# Shaping a helical minibinder against a RusA endonuclease

The starting design was a 74-residue helical minibinder directed at a RusA family crossover junction endodeoxyribonuclease from Oceanospirillaceae.

Target: MSRVEAGFILAKLAAREAQRDLLAGDERSYQLPAGAEAKRYLIDPVPKPRQTQRDRWQKRPAVMRYRAFKDQVRALGIDLRPTGDRVIFVLPMPQSWSKKRRAEQLGQPHQGKPDTDNLLKALWDAVHTEDQHIFHADALKFWGERGEIIIEPGRQAVGFDGQSVIWREA

Starting binder: QSKEELFRELMELVEAFFSVLYAIQAGESSEEAEEKLKEILRKLNKLMKKAEKYPSFLRSLYIFRSGIEIVMSQ

The binder's first and third helices lay along the target helix running from R3 to L22. The first also reached a second target helix, around D71 and Q72, and nearby L42, D44 and R146.

All structures and outcomes here are model predictions, plausible but untested by experiment. Each variant was compared with the parent, the best design up to that point. Swaps always refer to binder residues.

## The aromatic contacts

The first variant was F7Y/F18L. Binder F7 had rested against target A18, Q19, L22 and L42, and F18 against target F8, K12, D71 and A75. The pair underperformed in silico and was dropped. Y7 lost target L42, and L18 kept only target F8. Reduced nonpolar contact was a likely cause, though either swap could have been responsible.

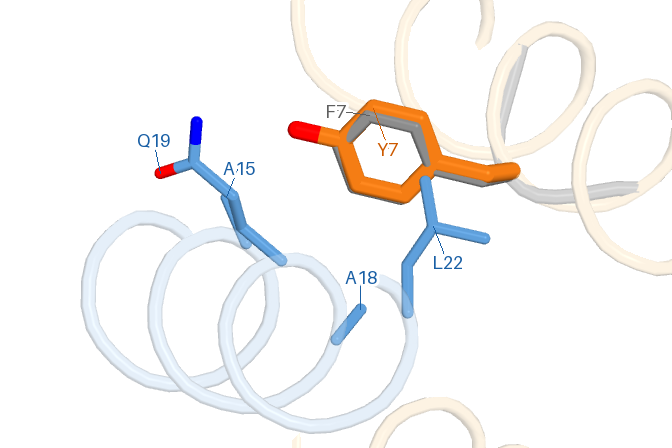
F7Y near target A15, A18, Q19 and L22, with the old binder laid onto the new pose, the old side chain gray, the new one orange and target residues blue. Dashes in these pictures mark polar contacts in a single prediction; a bond that most other predictions lack is treated as absent in the text.

Next came E4Q/F64V. Binder E4 had touched target L22 and formed a salt bridge with target R146, while F64 covered target A11. Predicted binding was far worse, so the parent stayed. Q4 lost target R146, V64 only grazed target A14, and the binder shifted position. Removing a charge pair and a large ring together may have unseated it.

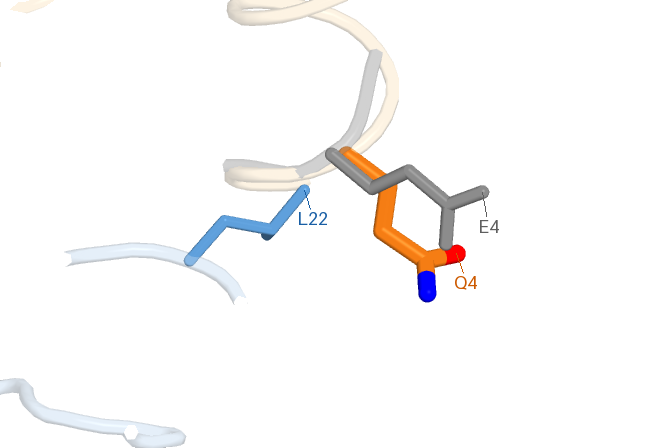
E4Q beside target L22, with the old binder laid onto the new pose.

## The polar margins

E15D shortened a binder glutamate that touched target A68 and hydrogen-bonded to target Q72. It made no appreciable difference in silico and was not kept. D15 lost the hydrogen bond and sat near the like charge of target D71. The bond was apparently dispensable, or small gains elsewhere offset its loss.

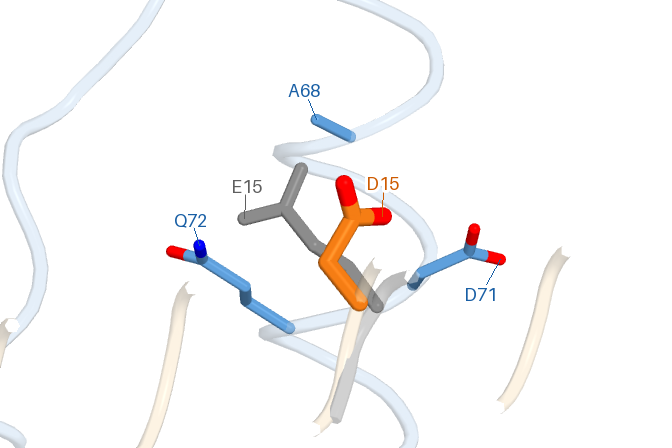
E15D among target A68, D71 and Q72.

Q74M changed the binder's last residue, which lay against target R3. This variant was predicted to bind better and became the parent. M74 only brushed target R3, so the contacts did not explain the gain.

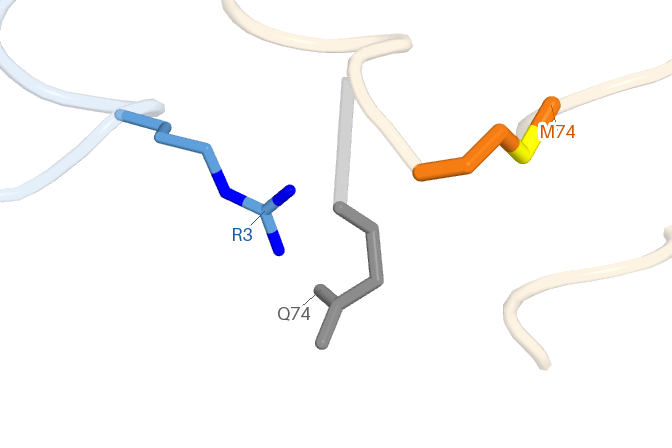
Q74M beside target R3.

## Along the first helix

In F7H/I24L, binder F7 again gave up its place against target A18, Q19, L22 and L42, while I24 had hardly reached target V4. The variant underperformed in silico by a wide margin and was discarded. L24 made fuller contact with target V4, but H7 lost target L42. A smaller, more polar ring probably suited this leucine-lined patch poorly, although histidine was not tested alone.

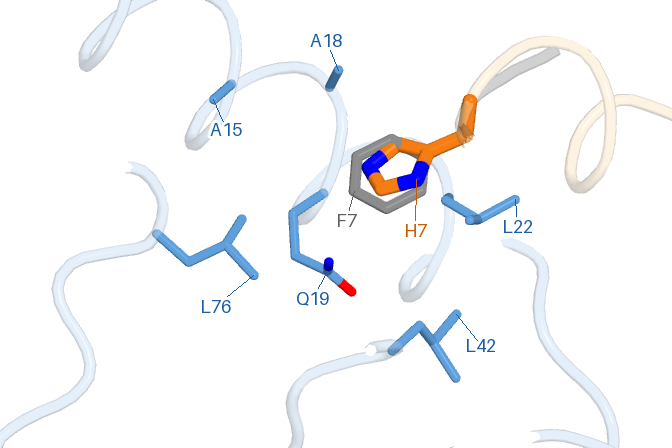
F7H among target A15, A18, Q19, L22, L42 and L76.

E4Y/V14I replaced the binder glutamate lying against target L22 and R146, along with a valine that skimmed target A11 and A75. It outperformed the parent in silico, and both swaps were carried forward. Y4 gave up the salt bridge but still lay against both partners, and I14 settled onto target A11 and A15. A ring can cover both a leucine and the flat face of an arginine, which may have repaid the lost charge pair.

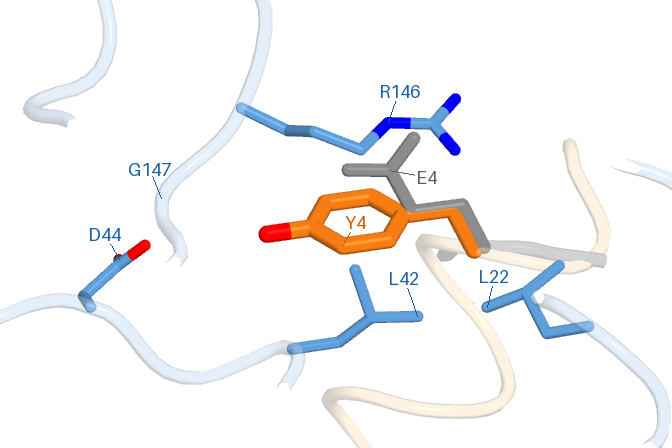
E4Y near target L22, L42, D44, R146 and G147.

F7L changed only the binder ring spanning target A18, Q19, L22 and L42. The model predicted worse binding, and F7 was retained. L7 reached the target's leucines but lost A18 and Q19. Hydrophobicity alone seemed insufficient here, with the breadth of phenylalanine needed to cover the whole patch.

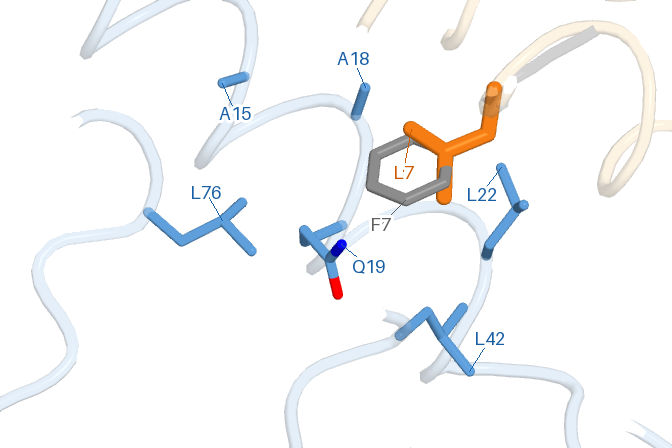
F7L among target A15, A18, Q19, L22, L42 and L76.

## Around target D71 and Q72

The following variant was Y22R/F57L. Binder Y22 had touched target F8 and hydrogen-bonded to target D71, and F57 had rested on target A18. Predicted binding improved, making this the new parent. R22 formed a salt bridge with target D71, despite the like charge of target R74 nearby. L57 made only glancing contact with target A18 and D21, while binder S56 gained a hydrogen bond to that aspartate. Either new polar interaction could have helped.

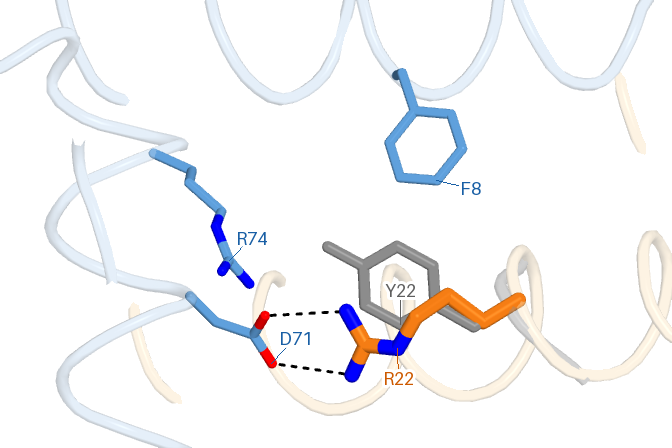
Y22R near target F8, D71 and R74.

M11F put a ring where the binder's methionine lay among target A15, Q72 and L76. It underperformed in silico and was set aside. F11 kept the same partners, but binder I14 lost contact with target A11, and binder E15 lay less closely against target Q72. The rigid ring may have disturbed neighbors that flexible methionine accommodated.

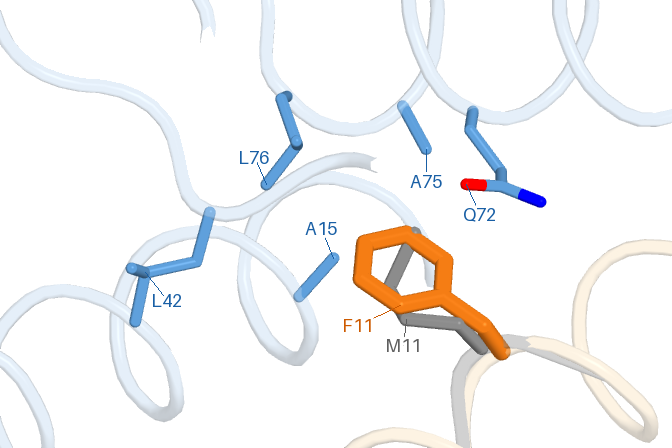
M11F among target A15, L42, Q72, A75 and L76.

Y4R/E15S altered binder Y4, against target L22 and R146, and E15, against target A68 and Q72. The prediction was essentially unchanged, and the parent stood. R4 added a salt bridge to target D44 and hydrogen bonds to the target backbone at L42 and G147, but sat near positively charged target R146. S15 touched target A68 and D71 and lost the hydrogen bond to Q72. Gains and costs may have cancelled.

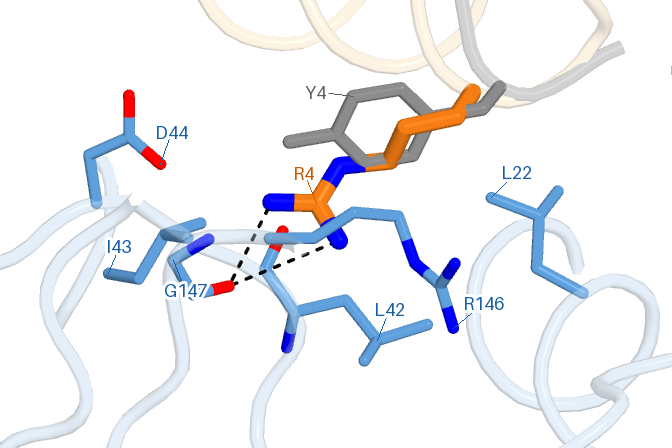
Y4R near target L22, L42, I43, D44, R146 and G147.

## The target's first helix and its surroundings

S60D/I63V addressed the binder's third helix. S60 had touched target A14 and hydrogen-bonded to the backbone of target A18, while I63 met target L10, L13 and A14. The variant was level with the parent in silico and was not adopted. D60 kept the backbone bond but approached the like charge of target D21, and V63 kept all of isoleucine's partners. Preserving these contacts perhaps sufficed.

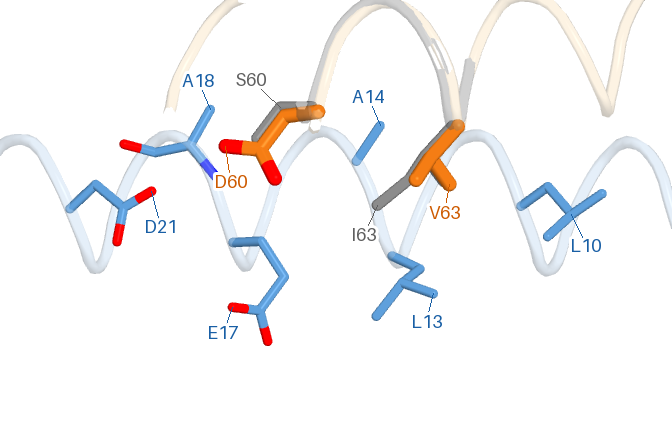
S60D and I63V along target L10, L13, A14, E17, A18 and D21.

L21M exchanged a binder leucine that covered target V4, G7 and F8. It was predicted to bind about as well, and leucine stayed. M21 lost target G7 but kept V4 and F8, suggesting that either nonpolar chain could serve.

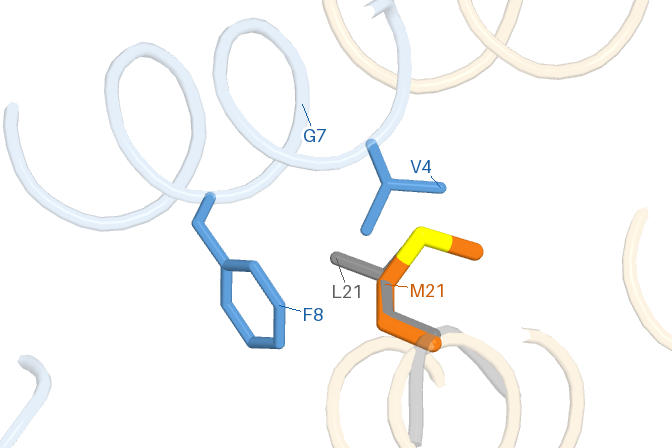
L21M against target V4, G7 and F8.

E15T/I70Q replaced binder E15, which met target A68 and Q72, and I70, which leaned on target R3. Again the prediction hardly moved, and neither swap was kept. T15 retained only target A68, while Q70 lightly touched target R3, A6 and L10. Neither original side chain appeared essential.

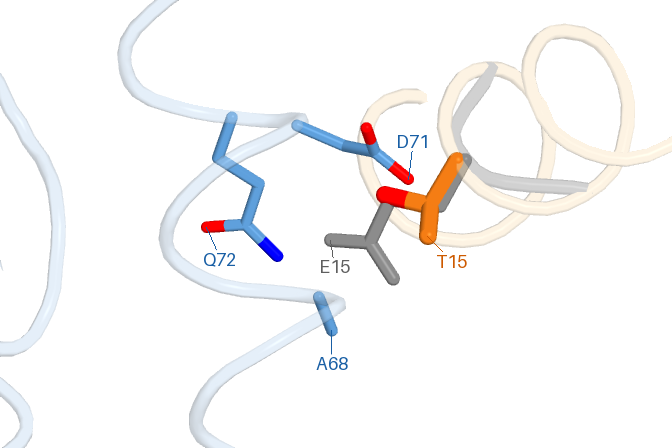
E15T near target A68, D71 and Q72.

F18I/R22K changed the binder ring that now touched target F8, A11, K12, D71 and A75, plus the arginine paired with target D71. This combination was predicted to bind worse and was dropped. K22 preserved the salt bridge, whereas I18 kept only target F8 and D71. As with F18L, lost coverage between the target's helices was a plausible cause, but neither variant isolated position 18.

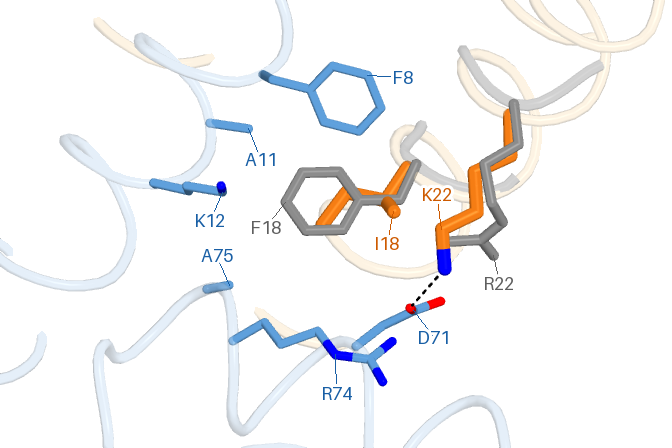
F18I and R22K among target F8, A11, K12, D71, R74 and A75.

In F17N/S56R, binder F17 had lain over target G7 and A11, and S56 had hydrogen-bonded to target D21. The result matched the parent in silico, so the parent remained. N17 scarcely reached the ring's former partners, while R56 formed a salt bridge with target D21. The charge pair may have compensated, or both positions may have mattered little.

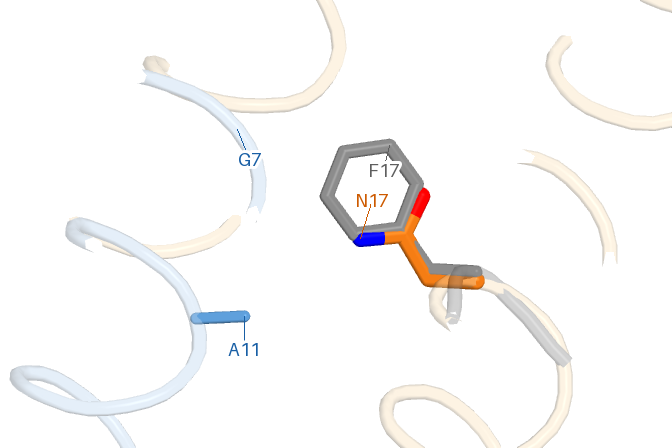
F17N beside target G7 and A11.

I14V reversed an earlier swap, trimming the binder side chain that met target A11 and A15. Predicted binding held steady, and isoleucine was left in place. V14 made only faint contact with target A11 and A75. Because the reversal cost so little, E4Y was probably the main source of their joint gain.

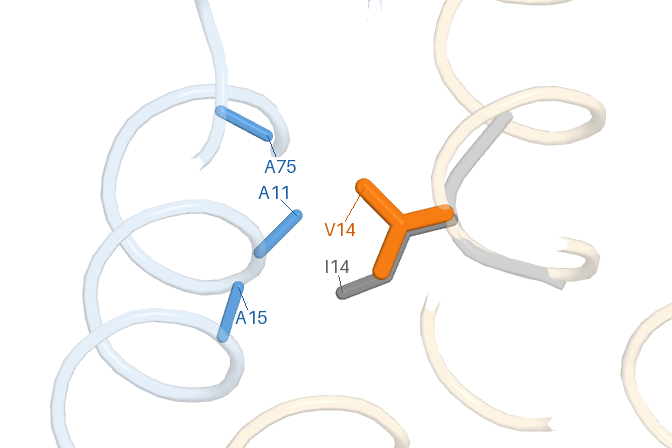
I14V near target A11, A15 and A75.

Q25K added a charge to a binder residue resting on target V4. It neither outperformed nor underperformed in silico and was not retained. K25 kept that contact and gained no salt bridge, consistent with a tolerant edge position.

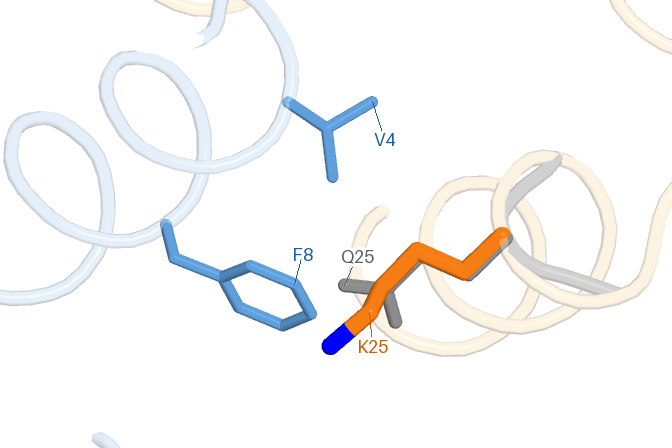
Q25K near target V4 and F8.

## What this target wants from a binder

The best design carried E4Y/V14I/Y22R/F57L/Q74M. It was predicted to bind far better than the start, and the model was confident in its interface.

Final binder: QSKYELFRELMELIEAFFSVLRAIQAGESSEEAEEKLKEILRKLNKLMKKAEKYPSLLRSLYIFRSGIEIVMSM

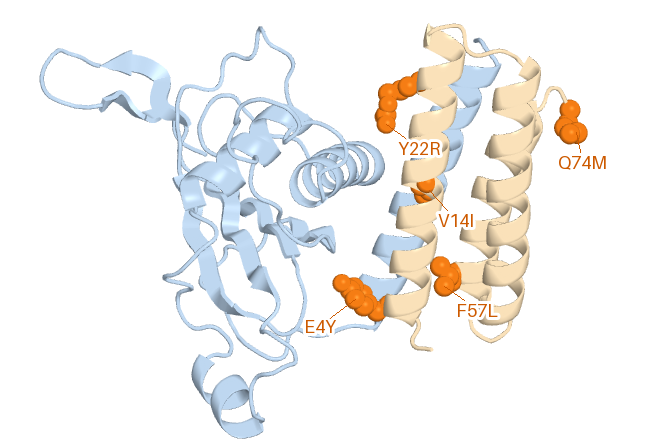
The whole final complex, with the target pale blue, the binder pale orange and the side chains that differ from the start as orange spheres.

The predictions favored a nonpolar core on the binder's first helix: phenylalanine at 7 spanning target A18, Q19, L22 and L42, and flexible methionine at 11 among target A15, Q72 and L76. Paired swaps also pointed to phenylalanine at 18, between the target's helices, and more tentatively at 64, over target A11.

Around that core, they favored tyrosine at binder position 4 against target L22 and R146, with arginine a possible alternative. Arginine at 22, facing target D71, helped in combination with leucine at 57, and methionine at 74 helped for unclear reasons. Binder positions 14, 15, 21 and 25 tolerated the alternatives tried.

The modelled results argued against shrinking the core rings, making position 7 more polar or placing a ring at 11. Added salt bridges did not by themselves guarantee better predicted binding.